The target was the protein component of ribonuclease P from Flavobacteriales. Its binding site spanned a helix, neighboring strands and loops, with nonpolar side chains bordered by lysines and arginines. All structures and effects on binding were computed, and none was tested experimentally.

Target sequence: MRYTLKKKESLKSKNYFDAIFAHGSSAKEFPIRAIYIEFNQENFSNTRIPSFSQVAFSVPKKRFKRAVDRNRIKRQLREAYRLNKHLLATPHAVIFVYLAKDEFPTVKVTKAMISLLVRVNEK

Starting minibinder, 65 residues: QIKLSELSRKERKEYYKRKFKIFYRRFKRVWLAGDDDEGDGISEEEIREIAKDIFEEHPEYFLLQ

Initially, the binder's first helix lay against target F21, I35, V97 and L99, and an acidic loop reached target R33. The second helix followed target S58 to R63, and the C-terminal segment met target K14 and F17.

## Variant 1

With E46→M in the second helix and Q65→N at the C-terminus, the binder scored above the starting design. E46 had formed a salt bridge with target R63, whereas methionine packed against target K62 and R63, plausibly using the hydrocarbon stems of their side chains. Position 65 made no consistent contact in either form, so M46 was the likelier contributor, although it was not tested alone. Both edits were carried into the working design.

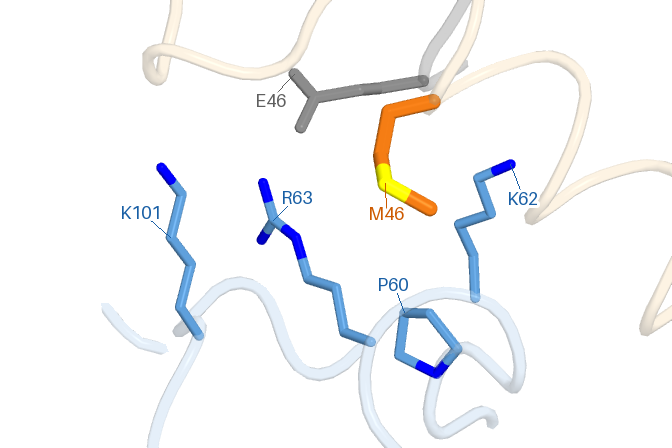
E46→M is shown with target P60, K62, R63 and K101, with the old side chain gray, the new one orange and target residues blue. Only one of the repeated predictions is pictured each time, with dashes for its possible hydrogen bonds; the discussion ignores those that don't recur across predictions.

## Variant 2

R26→K in the first helix, with D40→G and I42→L in the acidic loop, ranked higher than the working design. Lysine gave up the arginine's salt bridge and hydrogen bond to target D18 and only grazed target F21. G40 lost a salt bridge to target R33, and L42 had little contact with target L99. Elsewhere, binder D37 paired with target K28, and binder M46 and Y61 reached target P60 and S13, respectively. These mixed changes did not clearly explain the gain. The variant became the working design.

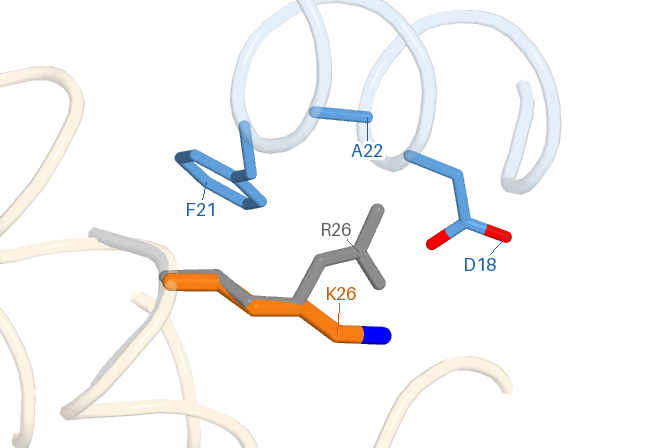
R26→K is shown with target D18, F21 and A22.

## Variant 3

Combining E38→D in the loop with I50→A and E57→D in the second helix gave a variant that scored far below the working design. I50 had rested on target P60 and V97, but alanine reached only V97, and binder D53 lost its hydrogen bond to the backbone of target K61. New salt bridges, from D38 to target K28 and from D57 to target K61 and K74, apparently could not replace the lost packing.

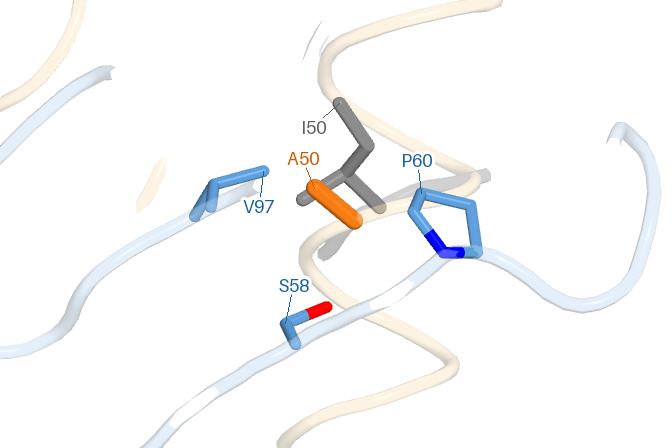
I50→A is shown with target S58, P60 and V97.

## Variant 4

The binder ranked lower when I50→A was joined by H58→D and Y61→I, just before and within the third helix. Alanine again lost target P60. D58 exchanged packing on target F17 for a salt bridge with target K12, while I61 lost the tyrosine's hydrogen bond to the target K12 backbone and its contact with target S13. Any of the three edits could have contributed.

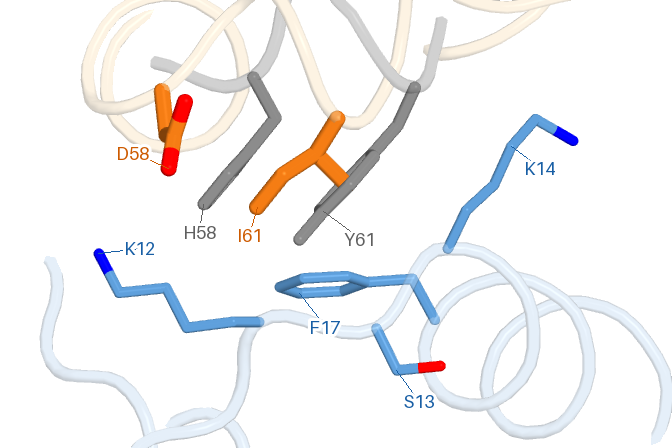
Y61→I and H58→D are shown with target K12, S13, K14 and F17.

## Variant 5

The loop edit G34→L, together with Y61→D and N65→W, ranked far lower. Y61 had spanned target K12, S13, K14 and F17, of which aspartate kept only K12. W65 took over much of that surface and L34 met target R33, but the binder shifted, and its F27 lost target I35. An aromatic ring at the terminus seemed a poor substitute for one in the third helix.

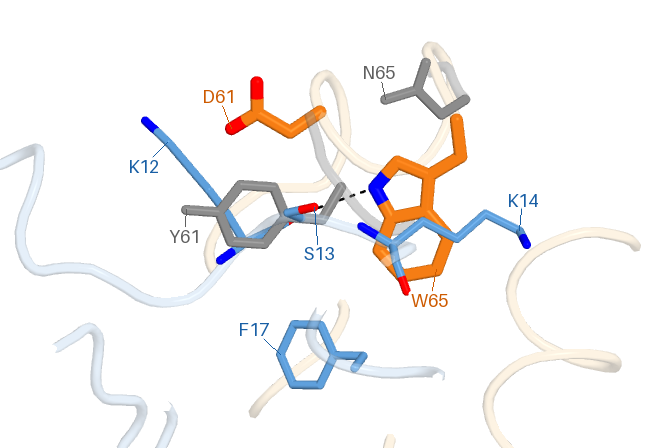
Y61→D and N65→W are shown with target K12, S13, K14 and F17, with the old binder overlaid on the new pose.

## Variant 6

F27→R in the first helix, L42→F in the loop and D53→E in the second helix scored far below the working design. The variant could not be placed reliably on the target, leaving its contacts unknown. Previously, F27 had packed against target F21 and I35, L42 had lain at the interface margin, and D53 had hydrogen-bonded to target K61. Introducing a charge into the nonpolar patch was a plausible but unisolated cause.

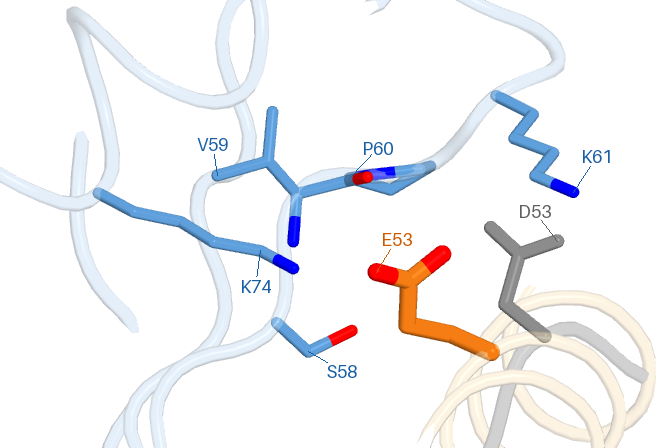
D53→E is shown with target S58, V59, P60, K61 and K74.

## Variant 7

Pairing W31→Y, at the end of the first helix, with I50→A produced a much lower ranking. Tryptophan had covered target R33, I35, V97 and L99. The smaller tyrosine no longer reached target L99, and A50 made a backbone hydrogen bond to target S58 but lost the isoleucine's packing. The pair probably left the nonpolar center of the site underfilled.

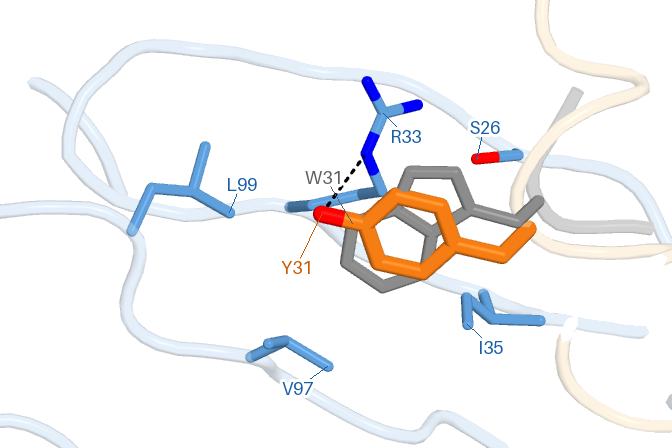
W31→Y is shown with target S26, R33, I35, V97 and L99.

## Variant 8

W31→Y with H58→D scored far below the working design. The binder moved on the target, Y31 lost target V97 and L99, and D58 had no stable partner. Binder Y61 also left target F17, suggesting that packing had suffered at both the strands and the helix.

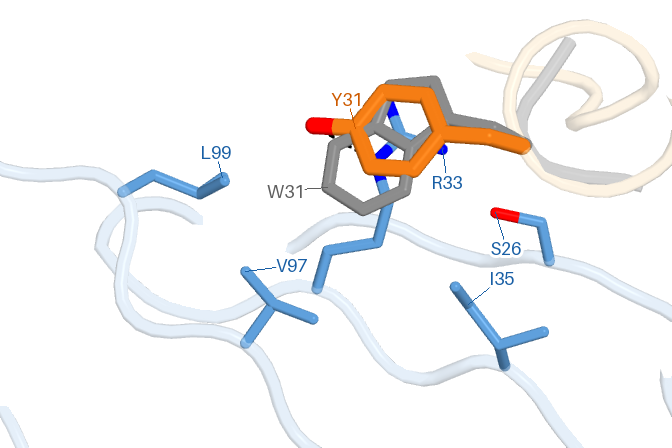
W31→Y is drawn beside target S26, R33, I35, V97 and L99.

## Variant 9

Three edits in the second helix, M46→E, E49→D and I50→A, left the binder ranked lower. E46 formed salt bridges with target R63 and K101, and D49 with target K62. However, positions 46 and 50 both lost target P60, and alanine scarcely reached target V97. Despite its positive charge, this target loop appeared to favor nonpolar packing over additional ion pairs.

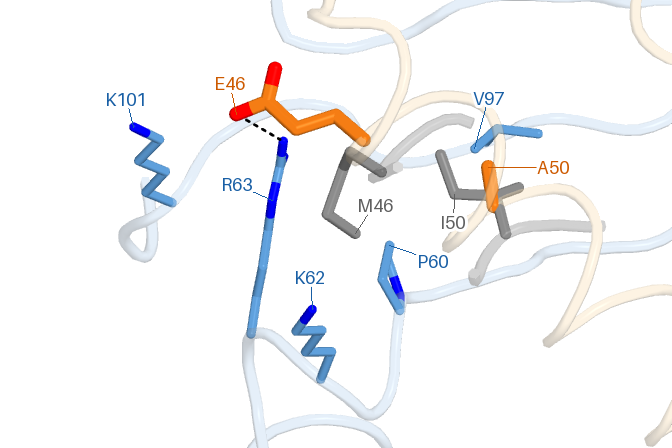
M46→E and I50→A are shown with target P60, K62, R63, V97 and K101.

## Variant 10

The variant carrying the loop edit D36→I with H58→I and Y61→T ranked far lower. Modeling gave no dependable arrangement of the complex, so new contacts could not be assessed. The edits removed an aspartate that had engaged target K28 and R33 and two rings that had rested on target F17. Either loss could have mattered.

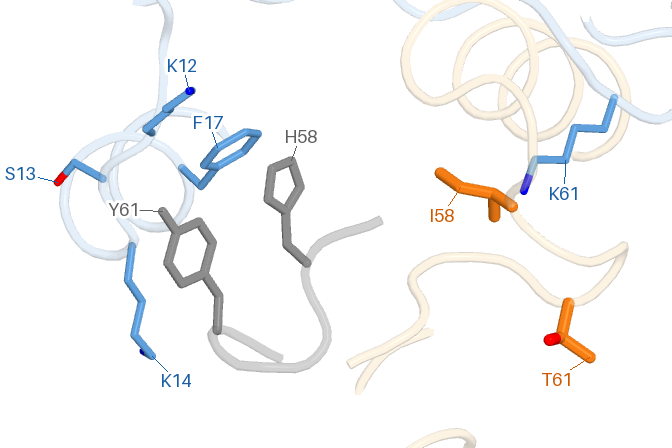
Y61→T and H58→I are shown with target K12, S13, K14, F17 and K61, with the variant overlaid on the earlier pose.

## Variant 11

G40→D, M46→E and N65→Q, all returns to starting residues, scored far below the working design. D40 formed salt bridges with target K28 and R33. E46 paired with target R63 but gave up the methionine's packing, and Q65 lost target K14. Added salt bridges again appeared not to compensate for lost packing.

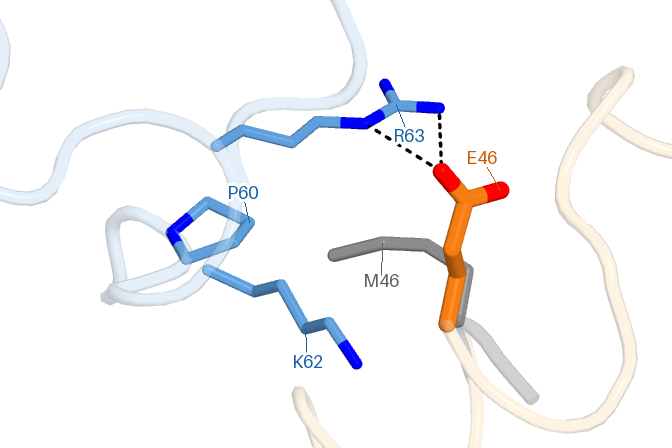
M46→E is shown with target P60, K62 and R63.

## Variant 12

With M46→E and H58→D, the design ranked much lower. A salt bridge to target R63 replaced the methionine's packing across target P60, K62 and R63. Position 58 lost target F17, and binder F62 lost target F21. Carboxylates probably suited these partly nonpolar surfaces poorly, although the two edits' shares were unresolved.

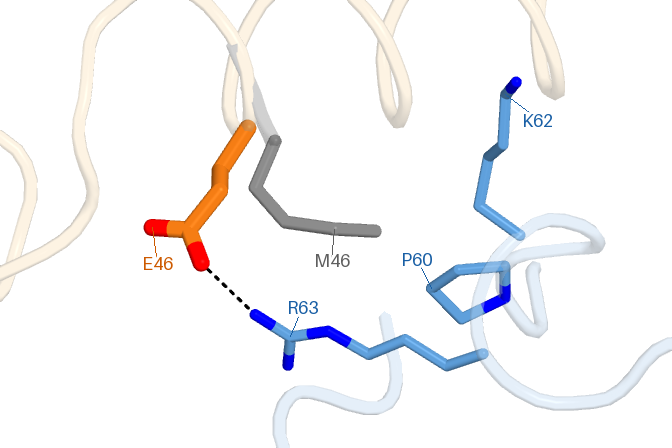
M46→E is drawn beside target P60, K62 and R63.

## Variant 13

W31→Y and M46→E together scored far below the working design. Tyrosine still hydrogen-bonded to target S26 and R33 but lost target V97 and L99, while glutamate engaged only target R63. The survival of the polar contacts pointed to lost nonpolar coverage as the likely cost.

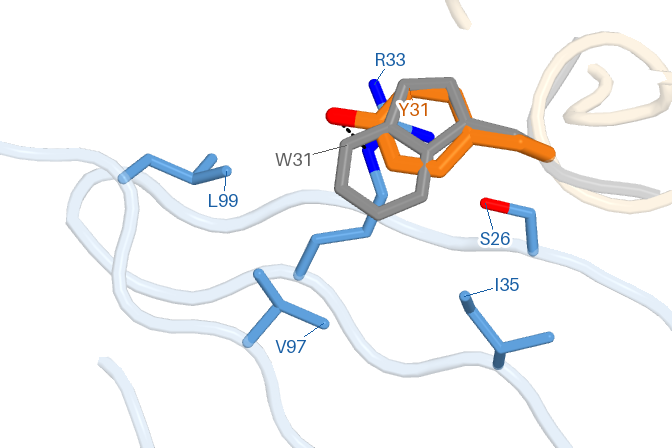
W31→Y appears with target S26, R33, I35, V97 and L99.

## Variant 14

D35→L and D36→G in the loop, with E49→W in the second helix, ranked lower. D35 had paired with target R119, and D36 with target R33 and the backbone of target K28. Neither replacement made a lasting contact. W49 lay against target K62 as the glutamate had, so the loop's lost charge pairing was the more apparent explanation.

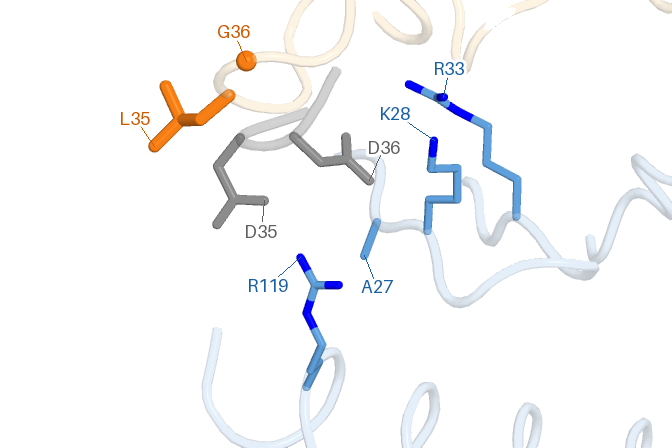
D36→G and D35→L are shown with target A27, K28, R33 and R119.

## Variant 15

R9→P, early in the first helix, and I50→A scored below the working design. Neither residue at position 9 contacted the target consistently, although proline might have affected the helix itself. A50 lost target P60, while binder M46 lost target K62 and binder D53 its hydrogen bond to target K61. This suggested that I50 helped seat the second helix.

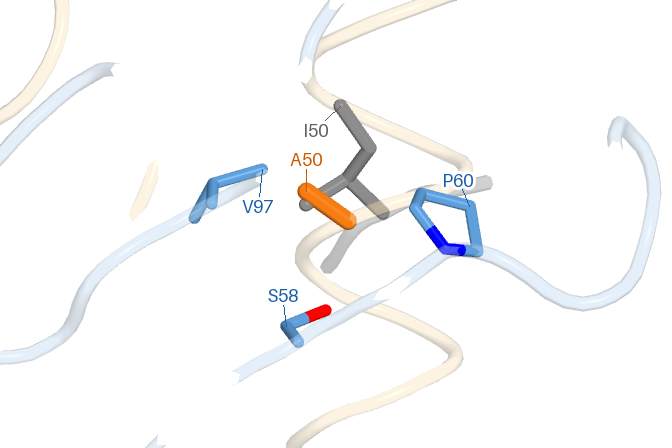
I50→A is drawn beside target S58, P60 and V97.

## Variant 16

The pair E38→D and I50→A ranked lower. D38 gained salt bridges with target K28 and R33, but binder D36 lost its own to target R33, and the second helix lost the same contacts as in variant 15. Variant 3 had also carried E57→D and fallen further, suggesting a cost for that edit in this background despite its salt bridges.

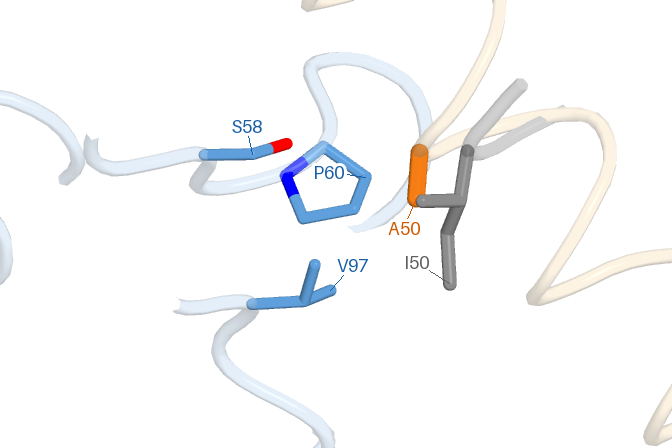
I50→A appears with target S58, P60 and V97.

## Final design

Variant 2 was the best design overall and ranked far higher than the start. It carried R26→K, D40→G, I42→L, E46→M and Q65→N, and its interface was predicted with confidence.

Final sequence: QIKLSELSRKERKEYYKRKFKIFYRKFKRVWLAGDDDEGGGLSEEMIREIAKDIFEEHPEYFLLN

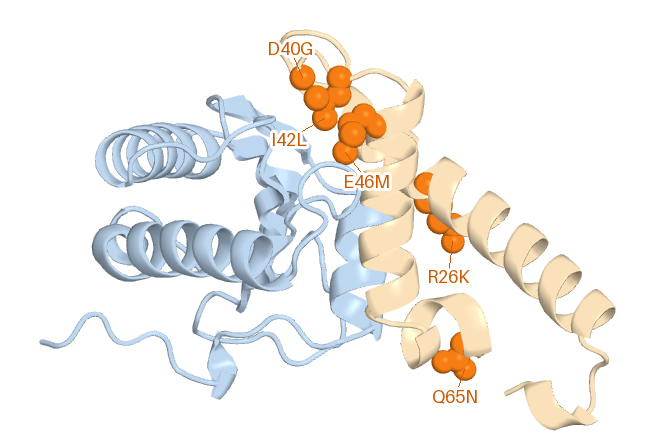
The final complex is shown with the target pale blue, the binder pale orange and the side chains that differ from the start as orange spheres.

The predictions favored large nonpolar side chains at the center of the interface: binder W31 across target I35, V97 and L99, binder I50 on target P60 and V97, and binder M46 along target P60, K62 and R63. Binder F23, F27, V30 and F62 covered target F21, although only F27 among them was edited. Rings were favored at binder 58 and 61, beside target F17. At the edge, aspartates at binder 35 and 36 appeared useful opposite target R119 and R33.

Because edits always came in groups, these preferences were inferred, most firmly where an edit recurred. The predictions disfavored shrinking binder W31 or I50, placing acids at binder 46 or 58, replacing binder Y61, and generally trading packing for salt bridges, even on this strongly basic target.